The starting design was a nanobody of 125 residues, modelled against a MmcQ/YjbR family DNA-binding protein from Nocardia. All structures and outcomes here were computed, and none has been tested by experiment.

Target sequence: MPIFKVAGKLFLTLPEEETSMAVRCPIVDRDELVLAEPAKFWIADHEANNPWVRVRLAALDDREELTAIVTDSWRLAAPRALLEDAGS

Starting design: QVQLVESGGGVVQPGRSLRLSCAASGSLSSINGIGWYRQAPGKQRELVASILIKSDITNYADSVKGRFTISRDNSKNTMYLQMNSLKPEDTAVYYCYARTGGFFGLISPDGYLYWGQGTQVTVSS

Folding the sequences together gives this model.
Amino acid sequence: MPIFKVAGKLFLTLPEEETSMAVRCPIVDRDELVLAEPAKFWIADHEANNPWVRVRLAALDDREELTAIVTDSWRLAAPRALLEDAGS
Amino acid sequence: QVQLVESGGGVVQPGRSLRLSCAASGSLSSINGIGWYRQAPGKQRELVASILIKSDITNYADSVKGRFTISRDNSKNTMYLQMNSLKPEDTAVYYCYARTGGFFGLISPDGYLYWGQGTQVTVSS
Repeated sequence: MPIFKVAGKLFLTLPEEETSMAVRCPIVDRDELVLAEPAKFWIADHEANNPWVRVRLAALDDREELTAIVTDSWRLAAPRALLEDAGS
Repeated sequence: QVQLVESGGGVVQPGRSLRLSCAASGSLSSINGIGWYRQAPGKQRELVASILIKSDITNYADSVKGRFTISRDNSKNTMYLQMNSLKPEDTAVYYCYARTGGFFGLISPDGYLYWGQGTQVTVSS
């Protein structure tokens, strides 16, 4: 299972079939996304109390949406120093 | 900073209605999500209703669809949860929340989540 890290923190995993991905997402944001767009987002049973959301790749509108989702997860995992440099 | 104060909870009989209020104060311009959670004794907290501010879309948990209505009055910085046809299983502490930042296209990593203190709703005969 491919995994992706920034500064030792996991921010993206791809299940073996690569039809979905798991990304960091704050629990309230995740609950809102799942409630609004259940075709795109769901919660894995073992992640109910952890800030992760599952994303169905085929349901995404375009590459820009994919990039935004992955970038937000990267930002949640990245150390503050990297975020300050990237945002300046 | 954002402060949230719930009101309107109480003890009611099944089938009756209550309207919860959540008054907000402070720096409100960056709020992108608002809504209500509830937590019954011994259960996990669950999202009941939300408003996505940018799109003005409301969403409801299946357990409350058709019975609960979330709304807001921007002139009073207050949101409401109208709870009709109340059932004993609606008994819980209800918390309003406000979320800053956005999931997609987020520029700042400093999203904040604000909670009220909660208001008890008890539905019993």

Residues are numbered sequentially along each chain, not by an antibody scheme. The nanobody lay against a largely helical, acidic surface. Its framework residues Y37, L47 and W115 covered target V28, D31, E32 and L35, while L52 and N59 in CDR2 met target E32, L35 and A36. In CDR3, Y97 hydrogen-bonded to target E32, R99 formed salt bridges with target D29 and E32, and L113 rested on target V28. The same loop brought F103 and F104 against a hydrophobic patch made of target C25, L33, A68 and I69.

## Step 1: G33L+G102R+P109S

With G33L in CDR1 and G102R+P109S in CDR3, predicted affinity fell sharply, and the starting design remained the running best. Binder G33 had grazed target E32, G102 had grazed target D72, and P109 had no stable partner. The variant could not be placed reliably. Large side chains may have been hard to fit where glycines had been, but no one mutation could be blamed.

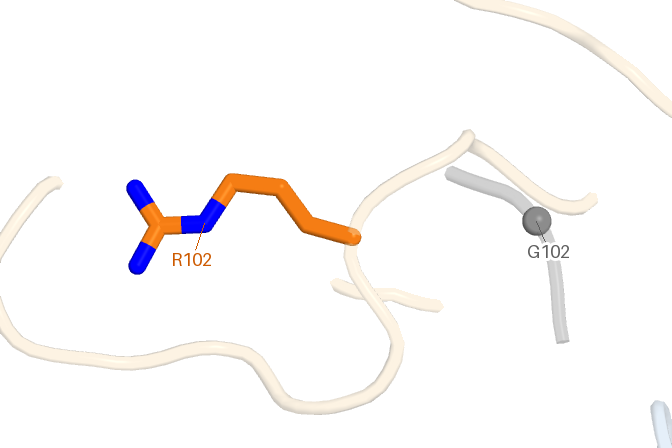
G102R laid onto the earlier pose, with the old residue in gray and the new in orange; target residues, blue in close-ups, are too distant to appear. In every panel, a dashed line is a polar contact in that particular model; the text goes by what most predictions agree on, which may be fewer bonds.

## Step 2: G102R+I107V

Pairing G102R with I107V in CDR3 also brought a large fall in predicted affinity. Binder I107 had made no consistent contact, and the variant had no dependable pose. Since valine is a mild substitute for isoleucine, suspicion fell on the arginine shared with step 1. Even near the acidic target D72, it may have disturbed the loop.

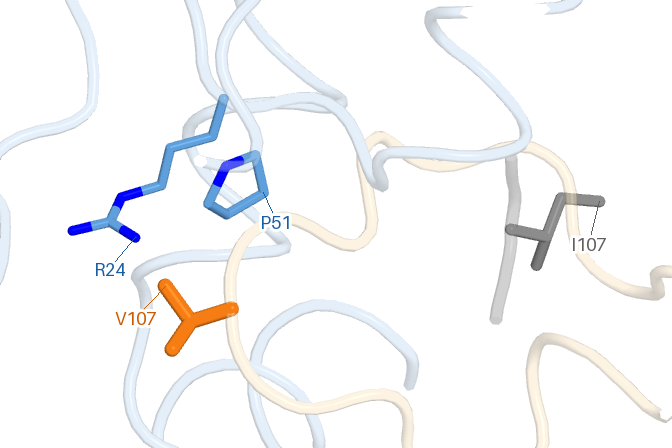
I107V laid onto the earlier pose, with target R24 and P51.

## Step 3: F104G+G105S+I107L

The CDR3 mutations F104G+G105S+I107L sent predicted affinity far below that of the start. Binder F104 had lain against target A68 and I69, with a backbone hydrogen bond to target D72, which G105 also brushed. No reliable pose emerged afterward. Removing the ring from a hydrophobic patch was a plausible cause, though the other mutations could have reshaped the loop.

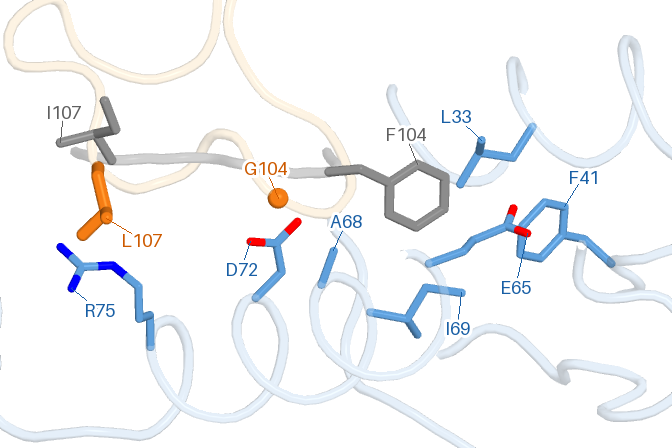
F104G and I107L, with target residues including A68, I69 and D72.

## Step 4: S55A+F103R+L106G

S55A in CDR2 came with F103R+L106G in CDR3, and predicted affinity rose. All three entered the running best. Binder F103 had contacted target C25, L33 and I69; arginine kept the L33 contact and added a salt bridge to target E37. Its hydrocarbon stem and charged tip can suit such a border between greasy and acidic surfaces. Binder position 55 stayed out of contact, and L106G gave up a faint touch on target D72. The salt bridge may have helped, but its effect was not isolated.

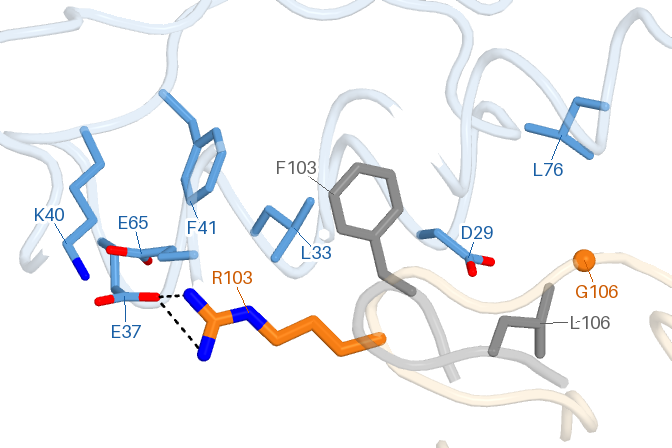
F103R and L106G, with target residues including D29, L33, E37 and L76.

## Step 5: N59M+F104L

On adding N59M in CDR2 and F104L in CDR3, predicted affinity fell, so neither was kept. Methionine preserved the contacts with target L35 and A36 and also reached E32, while binder Q44 gained a hydrogen bond to target N49. Binder position 104, however, lost its backbone hydrogen bond to target D72 and only skimmed target L33 and E37. This suggested that leucine seated the loop less well than phenylalanine.

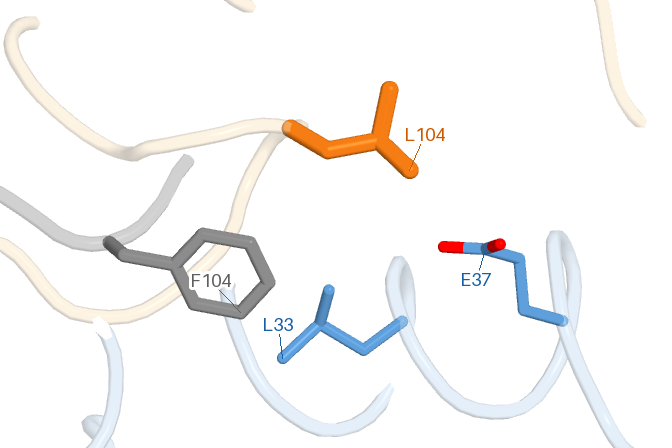
F104L near target L33 and E37, with the old binder laid onto the new pose.

## Step 6: I34S+G102E

I34S in CDR1 and G102E in CDR3 together raised predicted affinity and became part of the running best. The contacts did not explain why. Neither new side chain engaged the target consistently, and target E32 lost both its light touch from binder I34 and its packing with binder L52.

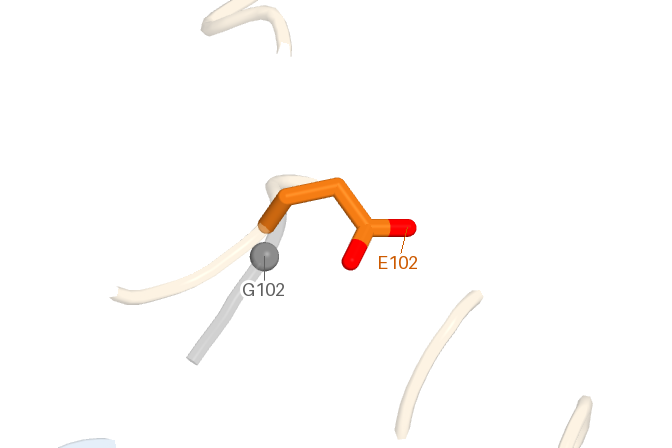
G102E, with no target residue near enough to draw.

## Step 7: Y97K+R99Q+S108D

When CDR3 received Y97K+R99Q+S108D, predicted affinity dropped steeply. Binder Y97 had lain against target V28 and E32 and hydrogen-bonded to the latter, R99 had paired with target D29 and E32, and S108 had no regular partner. The variant's placement was uncertain. Lysine lacks tyrosine's flat ring and glutamine cannot form a salt bridge, so the center of the interface was probably disrupted.

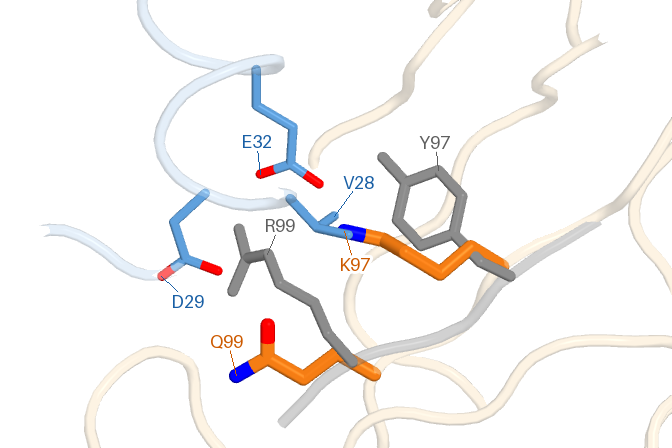
Y97K and R99Q laid onto the earlier pose, with target V28, D29 and E32.

## Step 8: Y97K+R99M

Y97K+R99M, with binder S108 left alone, again produced a large fall in predicted affinity. No trustworthy pose was found. Methionine offers much of arginine's length but no charge for target D29 and E32. Changing binder positions 97 and 99 was therefore enough to do the damage without S108D, although their separate shares remained unknown.

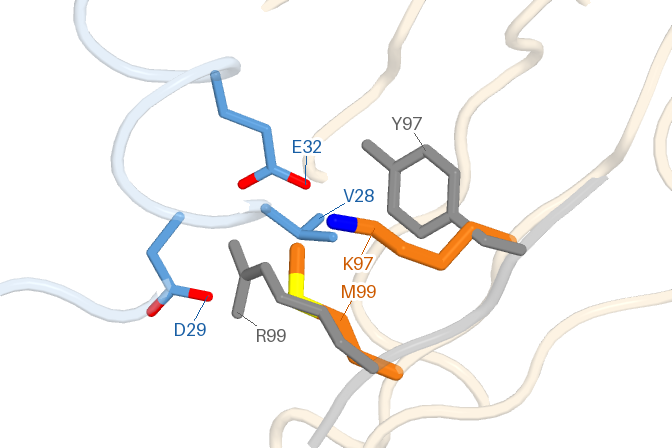
Y97K and R99M overlaid on the earlier pose, beside target V28, D29 and E32.

## Step 9: A55S+I57E

The CDR2 pair A55S+I57E left predicted affinity about level, and the running best stood. Binder position 55 had no lasting contact as either residue, and the new E57 only just reached target A36. That serine could return with no evident cost suggested S55A had contributed little in step 4.

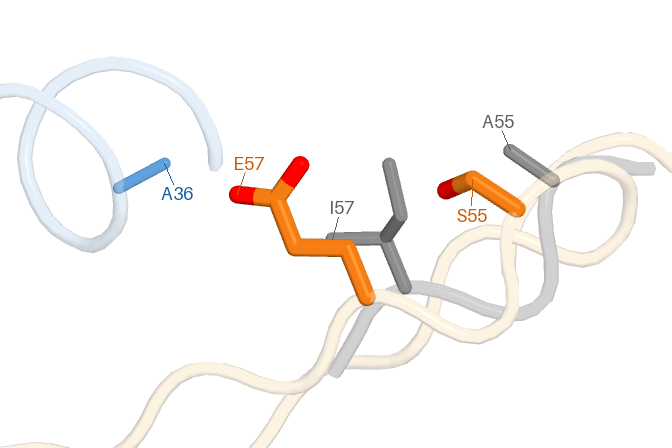
I57E and A55S, with target A36.

## Step 10: K54S+D110N+L113G

K54S in CDR2, combined with D110N+L113G in CDR3, lowered predicted affinity. Binder positions 54 and 110 had no stable contacts before or after, whereas L113G removed a hydrophobic side chain from target V28. That loss was the most direct explanation. A new hydrogen bond from binder Q44 to target N49 and new packing of binder P109 against target L76 evidently did not compensate.

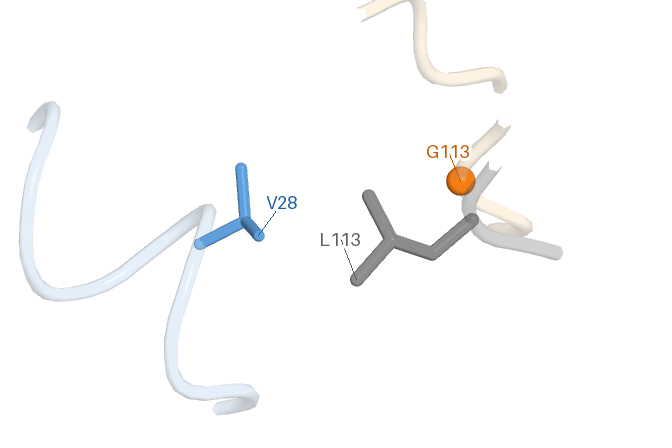
L113G beside target V28.

## Step 11: S34I+I107T

S34I restored the original CDR1 residue while I107T changed CDR3, and predicted affinity rose. Both were carried forward. Binder I34 again brushed target E32, and binder L52 regained its packing there. T107 made no consistent contact itself, but binder R103 left target L33, settled against target P26 and gained a salt bridge to target D29. The benefit may thus have been indirect, arising from how neighboring residues were positioned.

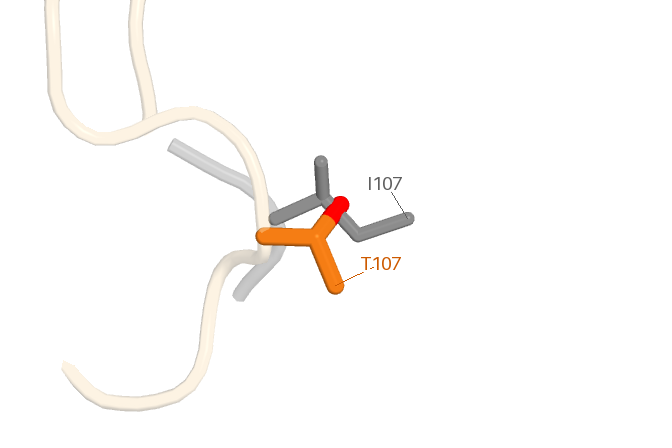
I107T, with no target residue within drawing distance.

## Step 12: G33A+L113M

After G33A in CDR1 and L113M in CDR3, predicted affinity fell far below the new running best. Locally little changed: A33 still grazed target E32, and M113 still covered target V28. Farther away, binder R103 lost its packing with target P26 and D72 and its salt bridge to target D29. Together with step 1, this hinted that binder position 33 had little room for a side chain, though it was never mutated alone.

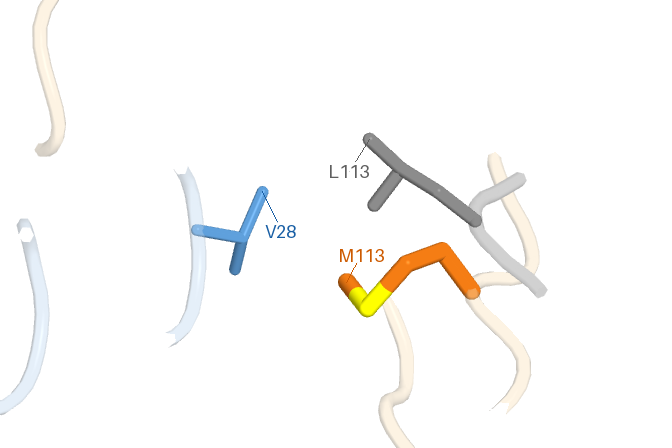
L113M beside target V28.

## Step 13: I34L+L52F+R99I

I34L+L52F+R99I altered all three CDRs, and the fall in predicted affinity was large. Each original residue had touched target E32, I34 only lightly, and R99 had formed salt bridges with target D29 and E32. The variant found no convincing placement. Branched, uncharged isoleucine could not replace those charge pairs, and the bulkier ring at binder position 52 may have added crowding.

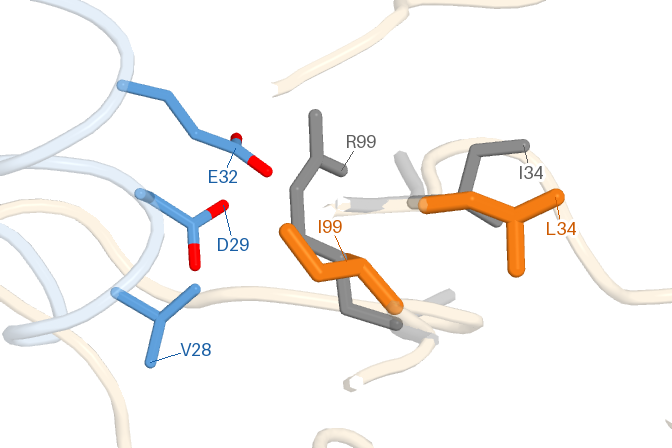
R99I and I34L laid onto the earlier pose, with target V28, D29 and E32.

## Step 14: N59L+Y97F+F104Y

With N59L in CDR2 and Y97F+F104Y in CDR3, predicted affinity fell heavily. Lacking the hydroxyl, binder F97 kept target V28 but lost its hydrogen bond and packing with target E32. Binder L59 added contact with E32, while Y104 lost target L33 and made a backbone hydrogen bond to target D72. The whole pose moved: binder S50 now hydrogen-bonded to target E32, and R103 parted from target P26 and D29. Removing one hydroxyl and adding another may have unsettled the fit, but N59L could not be excluded.

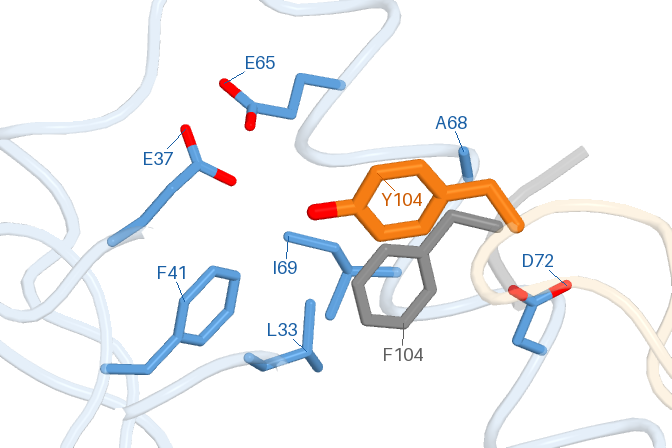
F104Y, with target residues including L33, F41, A68, I69 and D72.

## Step 15: I57R+R103L

I57R in CDR2 plus R103L in CDR3 made no clear difference to predicted affinity, and they were not adopted. Leucine gave up the salt bridges of R103 to target D29 and D72, lying instead against target D29 and L33. Binder R99 also lost its bridge to target D29, and F104 its contact with target A68. Meanwhile, R57 hydrogen-bonded to the backbone of target A36. Either gains offset losses, or the charge at position 103 mattered less than its contacts implied.

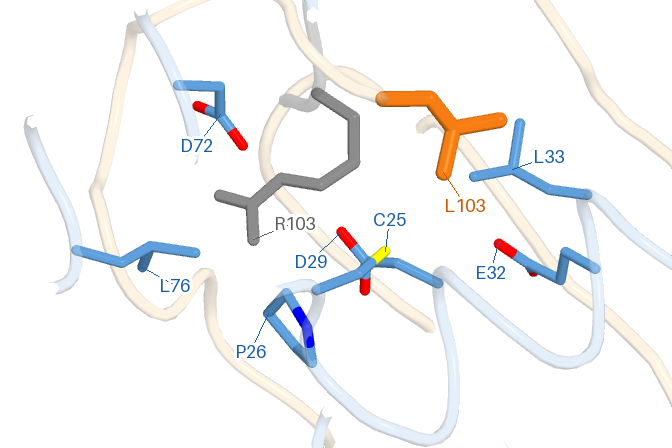
R103L, with target residues including P26, D29, L33 and D72.

## Step 16: E102H+F104H+G105M

The CDR3 set E102H+F104H+G105M led to a steep drop in predicted affinity. In the running best, F104 nestled among target L33, F41, A68, I69 and D72, while E102 and G105 lightly touched target D72 and A68, respectively. The new pose was too uncertain to interpret. Histidine's smaller, more polar ring probably suited this mostly hydrophobic patch poorly, and the flanking mutations may have strained the loop.

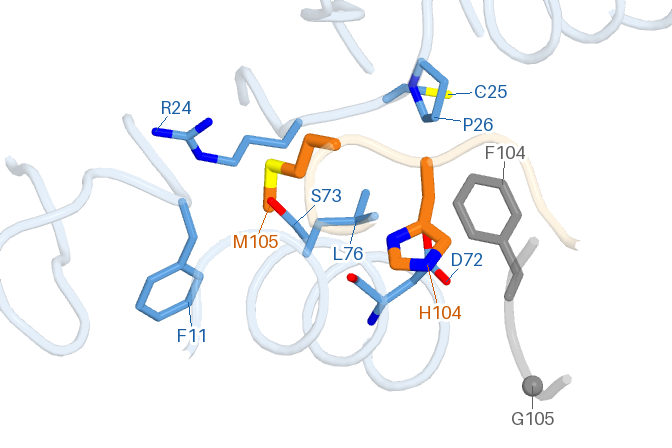
F104H and G105M laid onto the earlier pose, with target residues including C25, P26, D72 and L76.

## Step 17: R99W+P109V

R99W+P109V, both in CDR3, lowered predicted affinity greatly. Binder R99 had been paired with target D29 and E32, and P109 had leaned on target R75; the variant could not be positioned with confidence. Tryptophan supplies bulk without positive charge. Glutamine, methionine, isoleucine and tryptophan at position 99 had now all accompanied large falls, which pointed to a need for arginine, although each came with other mutations.

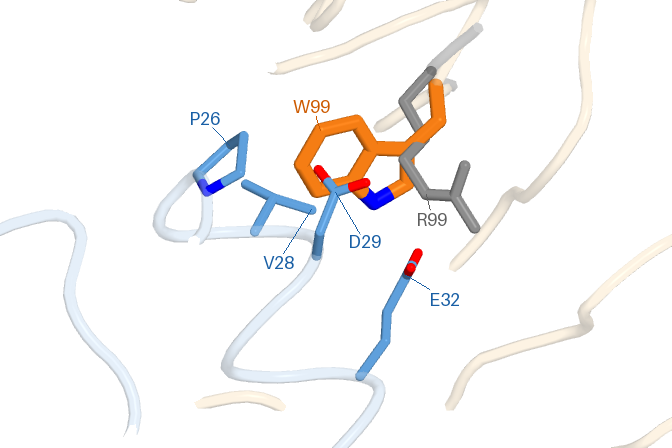
R99W overlaid on the earlier pose, with target P26, V28, D29 and E32.

## Step 18: E102D+R103G

Shortening adjacent CDR3 residues through E102D+R103G made predicted affinity fall. Binder D102 had no regular contact, and G103 only brushed target D72, where arginine had lain against target P26 and bridged to D29 and D72. Binder F104 exchanged target A68 for C25. Read beside step 15, this suggested that position 103 benefited from a side chain large enough to pack, whether charged or not.

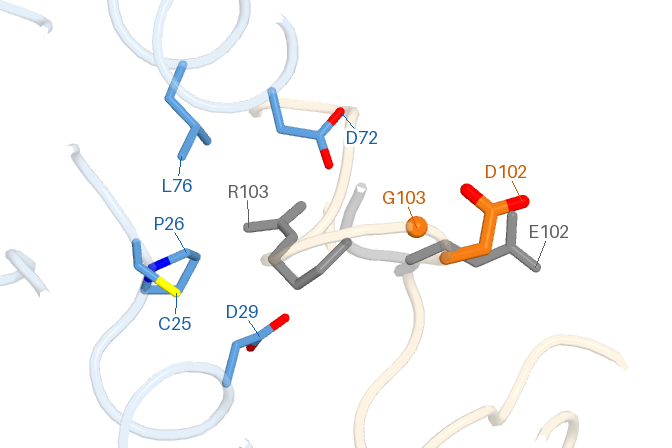
R103G and E102D, with target C25, P26, D29, D72 and L76.

## Step 19: L52M+P109L

With L52M in CDR2 and P109L in CDR3, predicted affinity was essentially unchanged, and the running best stayed. Binder M52 kept the contact with target E32 and extended to L33, while L109 rested on target R75 as proline had. Both positions seemed to accept another nonpolar residue that preserved the packing.

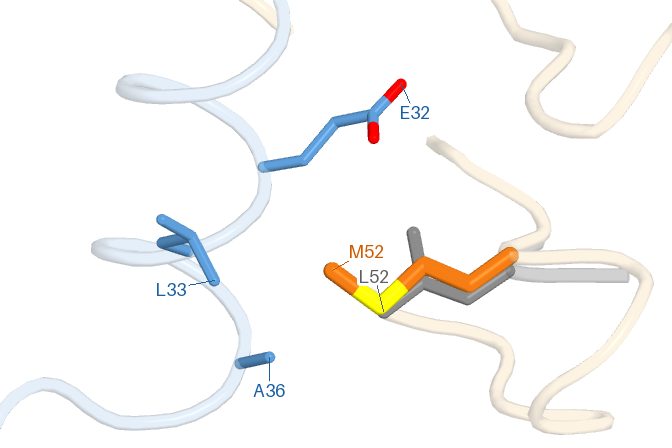
L52M, with target E32, L33 and A36.

## The overall best

The best design came from step 11 and differed from the start by S55A+G102E+F103R+L106G+I107T. Its predicted affinity was far higher than the starting design's, with moderate confidence in the modelled interface.

Final design: QVQLVESGGGVVQPGRSLRLSCAASGSLSSINGIGWYRQAPGKQRELVASILIKADITNYADSVKGRFTISRDNSKNTMYLQMNSLKPEDTAVYYCYARTGERFGGTSPDGYLYWGQGTQVTVSS

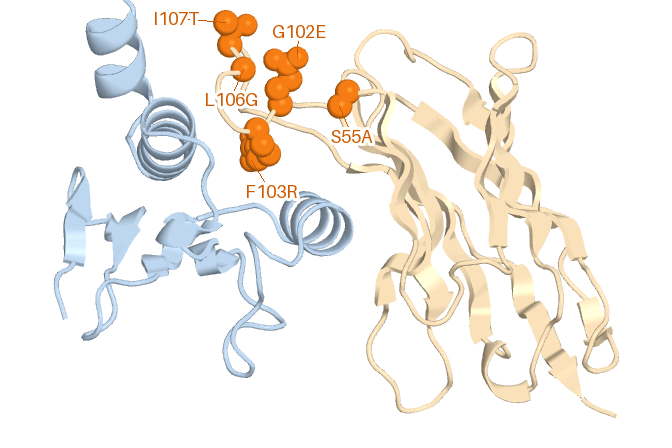
The final complex, with the target in pale blue, the binder in pale orange and side chains changed from the start as orange spheres.

The predictions favored a binder that met this target's acidic residues with positive charge and hydrogen bonds while covering the hydrophobic surface beside them. At the center, that meant arginine at binder position 99 for target D29 and E32, tyrosine at 97 for target V28 and E32, and phenylalanine at 104 for the patch around target L33, F41 and I69. Binder position 103 did well with arginine near target D29 and D72, though leucine was tolerated alongside I57R. Binder L113 covered target V28, and L52 and N59 lined the stretch from target E32 to A36. Framework Y37, L47 and W115 completed the interface but were never varied.

The favored CDR3 also carried E102, G106 and T107, which had little direct contact and may have acted through loop shape. Because mutations always came in groups, the lessons for single positions remain inferences. Within that limit, the predictions argued against replacing binder Y97, R99 or F104, cutting 103 or 113 down to glycine, enlarging G33 or G105, or putting arginine at 102.